Q: The target is an Fe2OG dioxygenase domain-containing protein, or one domain of it: MNYGLFYKQVSFNRQSMQVVNTALSGNNFKWEDGKLFDQDKKEAKRKSKIAWVRDEQLYLLLLRMVKSINRDAGWNLNIGGIEPVQYGLYDVGGTYSWHVDQHPRPVRGNVRKISMSLFLNDDYEGGEFDLELYSPAEKIRYKTFKLKPGSAIFFQADQWHRVRPVTSGVRKSVVAWFYGPPYV

The starting design is a 72-residue minibinder: EIYVPHSILRRLADPNLTPEEKREVKRQARARVRWQAEERYGDDPERVERILRQLNGVLRNFNGRLRFYRLR

Where does it sit?

A: Its two helices and flanking loops cover a site made largely of target loops. The first helix meets the target's Gln102, Asp158 and Tyr183, and the second lies against the target's Trp98, Glu132 and Trp160. All structures and binding effects here are computed, not measured.

Q: Do glycine in place of Pro5 and phenylalanine in place of His6 make the binder less effective?

A: Yes, far less effective, by prediction. Pro5, just before the first helix, grazes target Asp158, while His6 hydrogen-bonds to target Gln102. The variant has no reliable placement, and the two replacements cannot be judged separately here.

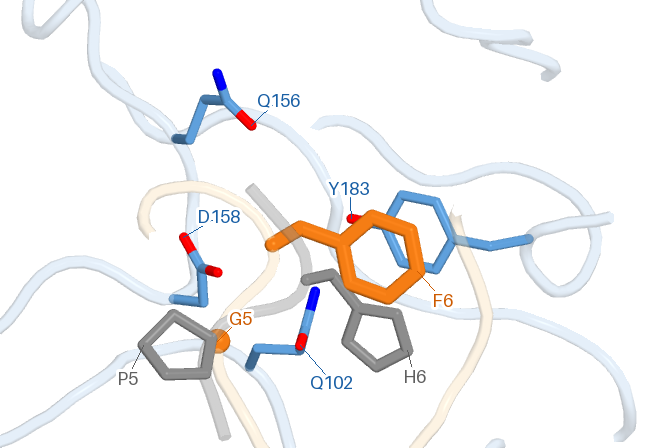
Glycine in place of Pro5 and phenylalanine in place of His6, with old side chains gray, new ones orange, and target Gln102, Asp158 and Tyr183 blue. Dashes in these pictures mark polar contacts in a single prediction; the text follows the consensus of the predictions, so the two can differ.

Q: Is the binder stronger or weaker with threonine in place of Ser7?

A: Much stronger, as modelled, and this becomes the working design. Threonine keeps serine's hydrogen bonds from the first helix to target Asp158 and adds packing against that residue and target Gln156. Its extra methyl group probably fills spare room while the hydroxyl stays engaged.

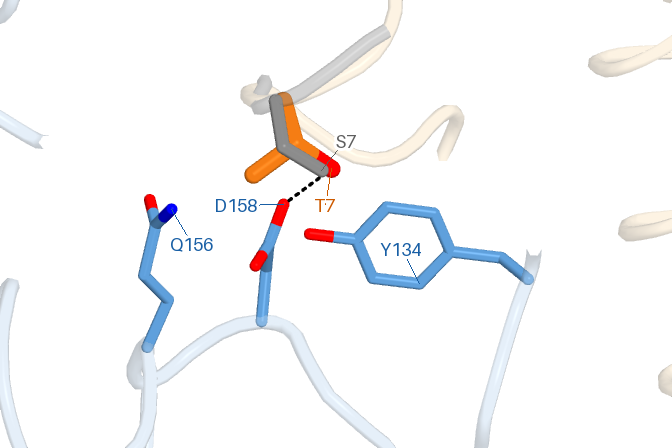
Threonine in place of Ser7, with target Tyr134, Gln156 and Asp158.

Q: What happens with methionine in place of Trp35 and tryptophan in place of Arg40?

A: Predicted binding deteriorates sharply. On the second helix, Trp35 touches target Trp98, Glu132, Arg141 and Trp160, whereas methionine reaches only Arg141. Position 40 trades a salt bridge to target Asp38 and contacts with both tryptophans for packing against target Gln39 and Lys41, and the binder shifts.

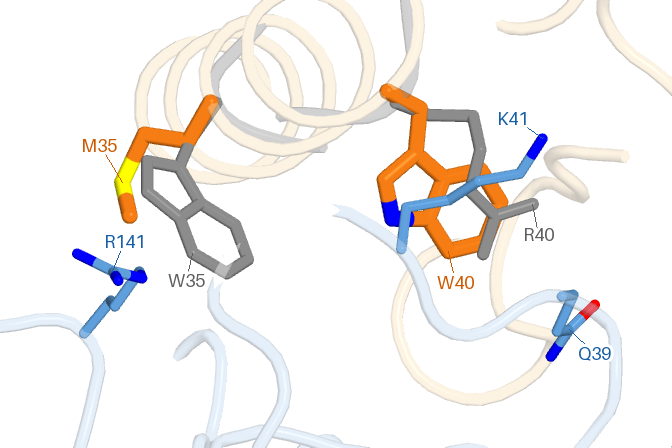
Methionine in place of Trp35 and tryptophan in place of Arg40, with target Gln39, Lys41 and Arg141 and the old binder overlaid on the new pose.

Q: Do arginine in place of Glu1 and isoleucine in place of Arg10 enhance binding?

A: No, they greatly reduce computed binding. Arg1 gains a salt bridge to target Asp38, but on the first helix Ile10 loses arginine's hydrogen bond to the target's Trp75 backbone and its contact with Leu77. That loss may outweigh the gain.

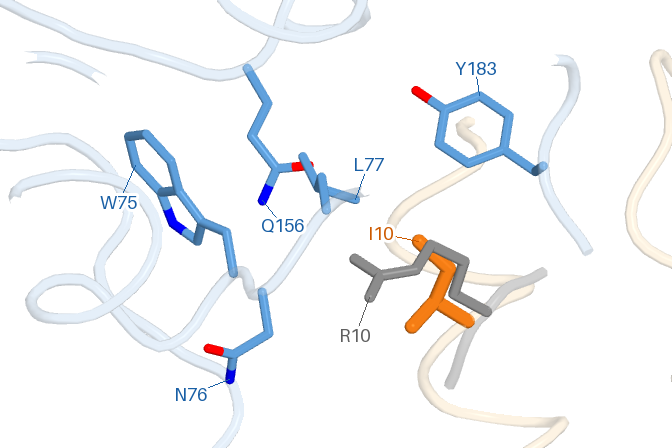
Isoleucine in place of Arg10, with target Trp75, Leu77 and Tyr183.

Q: Is the target held less tightly with methionine in place of Ile2 and lysine in place of Arg32?

A: Yes, less tightly, in the prediction. Lys32 keeps the salt bridge to target Glu132 but lacks arginine's hydrogen bond to the target's Asp158 backbone. Binder positions 2 and 35 also lose touch with target Trp160.

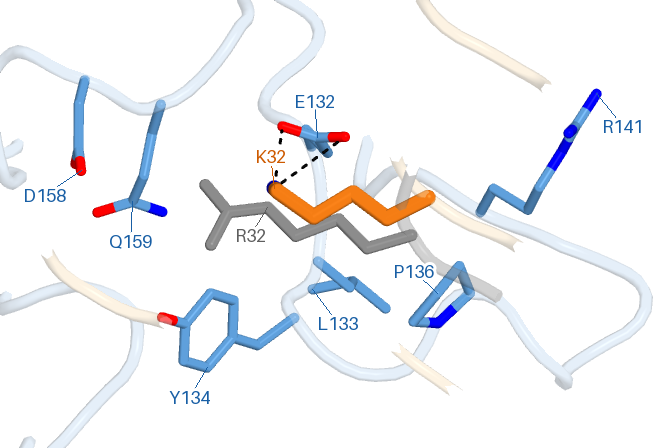
Lysine in place of Arg32, with target Glu132, Tyr134 and Asp158.

Q: Does aspartate in place of Glu21 render the binder less effective?

A: Yes, it is predicted to be much less effective. Glu21, on the second helix, rests against target Met1. Aspartate keeps the charge with less reach, and no dependable pose emerges. So modest a contact hardly explains so large a drop.

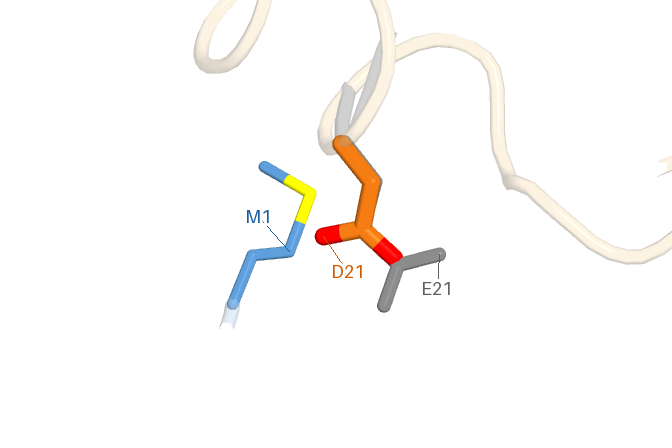
Aspartate in place of Glu21, overlaid on the earlier design's pose, with target Met1.

Q: Is a variant with asparagine in place of Glu21 stronger or weaker than the working design?

A: Weaker, as computed. The contact with target Met1 lapses. Asparagine and aspartate are both shorter than glutamate, which suggests that length matters here, charged or not.

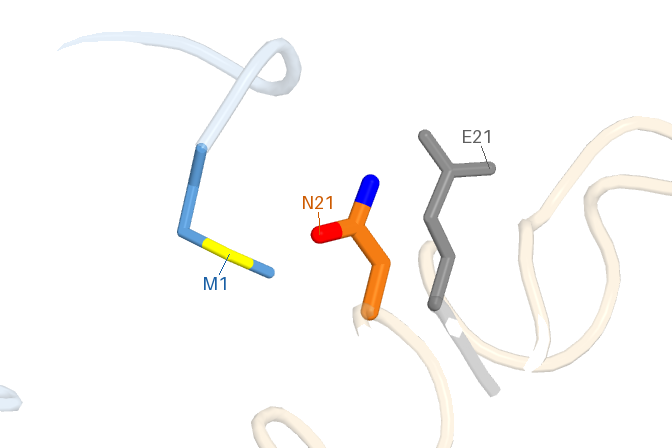
Asparagine in place of Glu21, with target Met1.

Q: What happens when the binder carries glutamine in place of Tyr3 and phenylalanine in place of His6?

A: Binding is expected to improve, and both join the working design. Gln3 exchanges tyrosine's contact with target Pro104 for a hydrogen bond to target Gln102. Phe6 gives up histidine's bond to Gln102 and lies against it, still touching target Tyr183. The pair may divide the polar and packing roles, though binder Arg32 loses its bond to the target backbone.

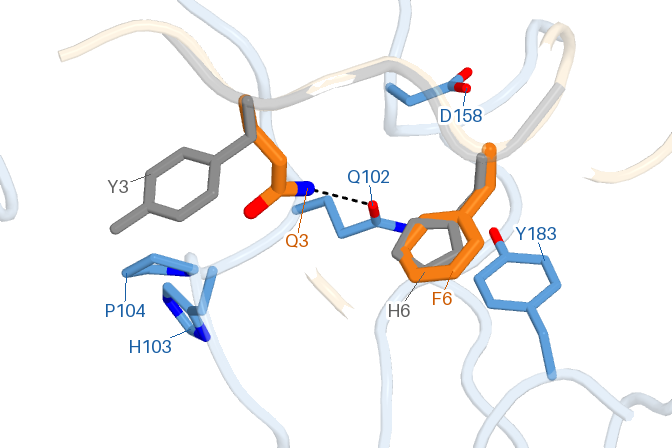
Glutamine in place of Tyr3 and phenylalanine in place of His6, with target Gln102, Pro104 and Tyr183.

Q: Does glutamine in place of Glu39 enhance binding?

A: No, predicted binding is about level, so the working design stays. This second-helix position still touches target Trp98 but loses its hydrogen bond there and its contact with target Trp160. New bonds from binder Tyr41 and Arg47 to target Glu43 may compensate.

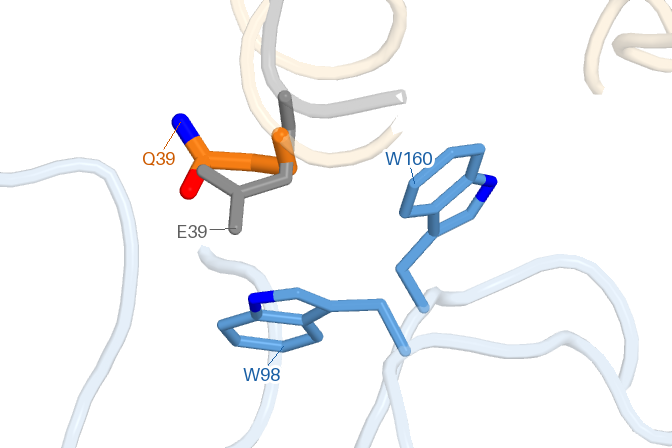
Glutamine in place of Glu39, with target Trp98 and Trp160.

Q: Is the target bound less tightly with glycine in place of Pro5 and glutamine in place of Ala29?

A: Yes, far less tightly, as modelled, with no trustworthy placement. Ala29, on the second helix, has no lasting target contact, and Pro5 only brushes target Asp158. Glycine may loosen a loop that proline stiffens, but this step does not isolate it.

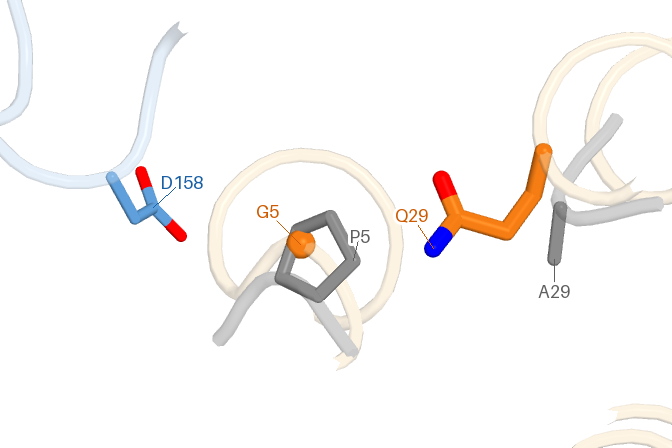
Glycine in place of Pro5 and glutamine in place of Ala29, with target Asp158.

Q: Does glutamate in place of Tyr41 make the binder less effective?

A: Yes, predicted binding falls steeply. Neither side chain steadily touches the target from this second-helix position. Elsewhere, binder Arg40 gains a salt bridge to target Asp38 while Thr7 loses a hydrogen bond to target Asp158, so the harm seems indirect.

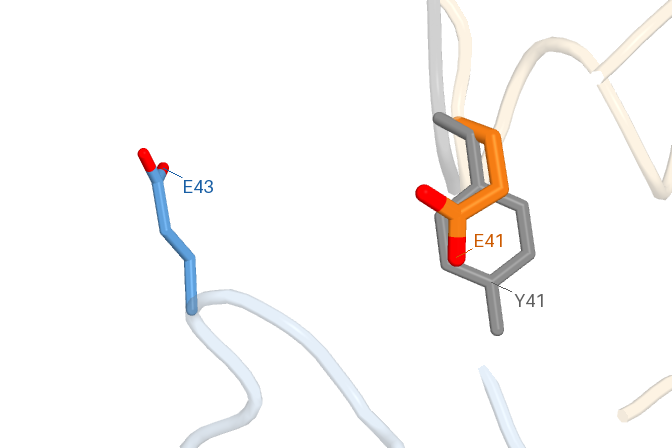
Glutamate in place of Tyr41, with target Glu43.

Q: Is the binder stronger or weaker with tyrosine in place of Trp35?

A: Far weaker, by prediction, and its position becomes uncertain. Tryptophan's double ring spans target Trp98, Glu132, Arg141 and Trp160. Tyrosine is aromatic too, but is probably too small to cover that patch.

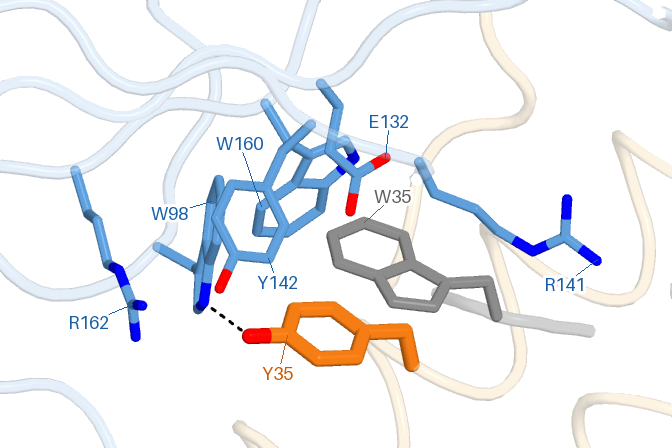
Tyrosine in place of Trp35, with target Trp98, Glu132, Arg141 and Trp160.

Q: What happens with glycine in place of Pro5 and glutamate in place of Gln28?

A: Computed binding deteriorates greatly, and no clear pose remains. Gln28 lies against target Pro136, where a charge may be unwelcome. However, this step shares Gly5 with earlier poor variants, which casts suspicion on the glycine without proving it responsible.

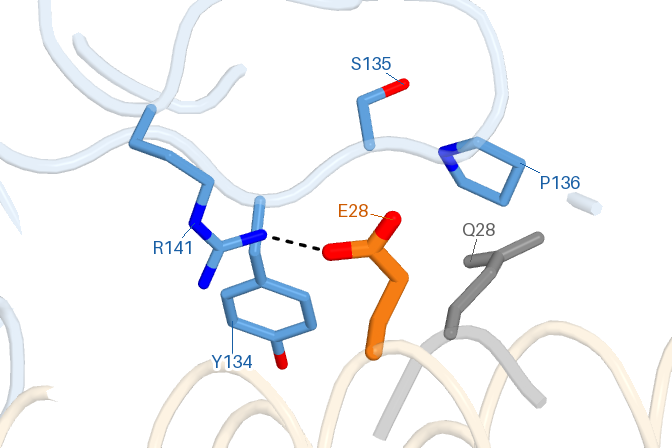
Glutamate in place of Gln28, with target Tyr134, Pro136 and Arg141.

Q: Does methionine in place of Arg70 enhance binding?

A: No, it is expected to reduce binding severely. Arg70, in the binder's tail, sits near the like charge of target Arg105. Methionine removes that pairing and touches target Pro104, so the local contacts do not explain the result. Binder Thr7 does again lose a hydrogen bond to target Asp158.

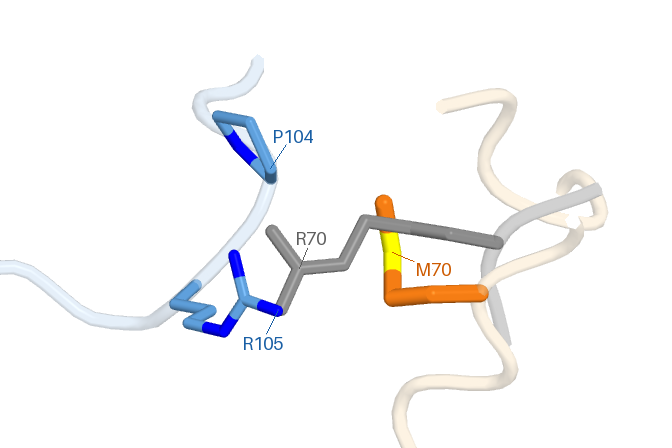
Methionine in place of Arg70, with target Pro104 and Arg105.

Q: Is the target held less tightly with methionine in place of Glu1 and glutamine in place of Glu39?

A: No, more tightly, as modelled, and both enter the working design. Glu1 has no steady partner, whereas binder Met1 leans on target Pro104 and makes a backbone hydrogen bond to target Asp40. Binder Gln39 keeps only its packing with target Trp98. Binder Leu17 now meets target Met1, and Arg70 bonds to the target's Pro104 backbone. Since Gln39 alone changes little, the methionine probably drives the gain.

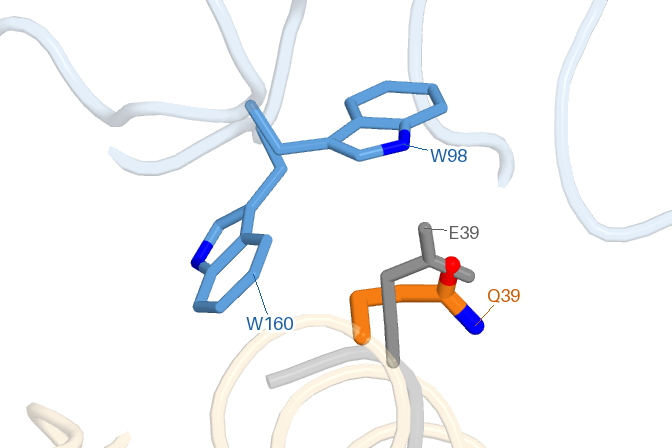
Glutamine in place of Glu39, with target Trp98 and Trp160.

Q: Do phenylalanine in place of Arg11 and methionine in place of Tyr41 render the binder less effective?

A: Yes, much less effective in the prediction, with no reliable pose. Arg11, on the first helix, lies against target Tyr3, and Tyr41 now hydrogen-bonds to target Asp40, which methionine's side chain cannot reproduce. Either replacement could be responsible.

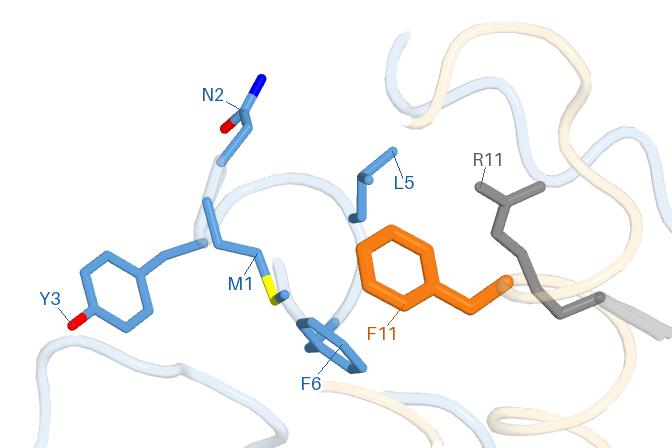
Phenylalanine in place of Arg11, with target Met1, Tyr3 and Phe6.

Q: Is the binder stronger or weaker with tyrosine in place of Arg11 and aspartate in place of Trp35?

A: Much weaker, as computed, and it cannot be placed with confidence. Aspartate removes the broad ring and would put negative charge near target Glu132. Disturbing Arg11's contact with target Tyr3 may contribute too.

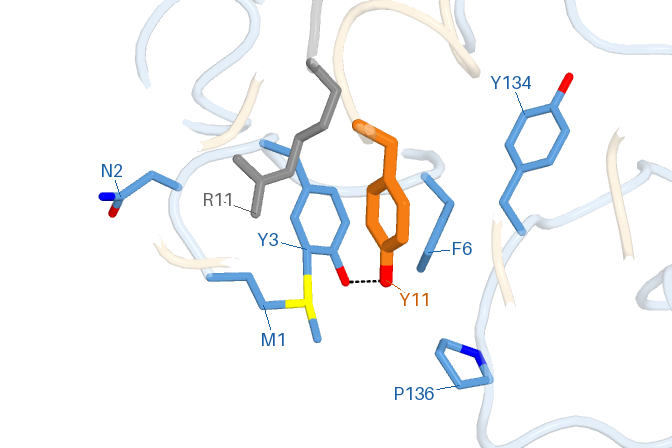
Tyrosine in place of Arg11, with target Tyr3, Phe6 and Tyr134.

Q: Which design comes out best overall?

A: The one carrying Met1, Gln3, Phe6, Thr7 and Gln39. Its interface is confidently modelled, and its predicted binding is far better than the starting design's: MIQVPFTILRRLADPNLTPEEKREVKRQARARVRWQAEQRYGDDPERVERILRQLNGVLRNFNGRLRFYRLR

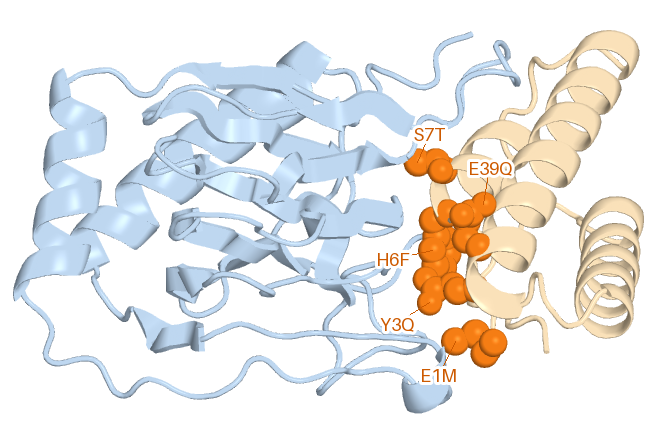
The whole final complex, with the target pale blue, the binder pale orange and side chains that differ from the start as orange spheres.

Q: What does this target want from a binder?

A: The predictions favor threonine at binder position 7, combining hydrogen bonds and packing at target Asp158, and tryptophan at 35, spanning the patch around target Trp98 and Trp160. They also favor polar Gln3 paired with aromatic Phe6 around target Gln102, a nonpolar side chain at position 1 against target Pro104, and glutamate's reach at 21. The binder's Pro5 and arginines at 10, 11, 32 and 40 look worth keeping, though that evidence comes from paired replacements. Position 39 accepts glutamate or glutamine.

The predictions disfavor smaller side chains at 21 or 35, glutamate at 41, methionine at 70 and probably glycine at 5. Even a position with little direct contact deserves care, because changing it can disturb the distant hydrogen bond between binder Thr7 and target Asp158.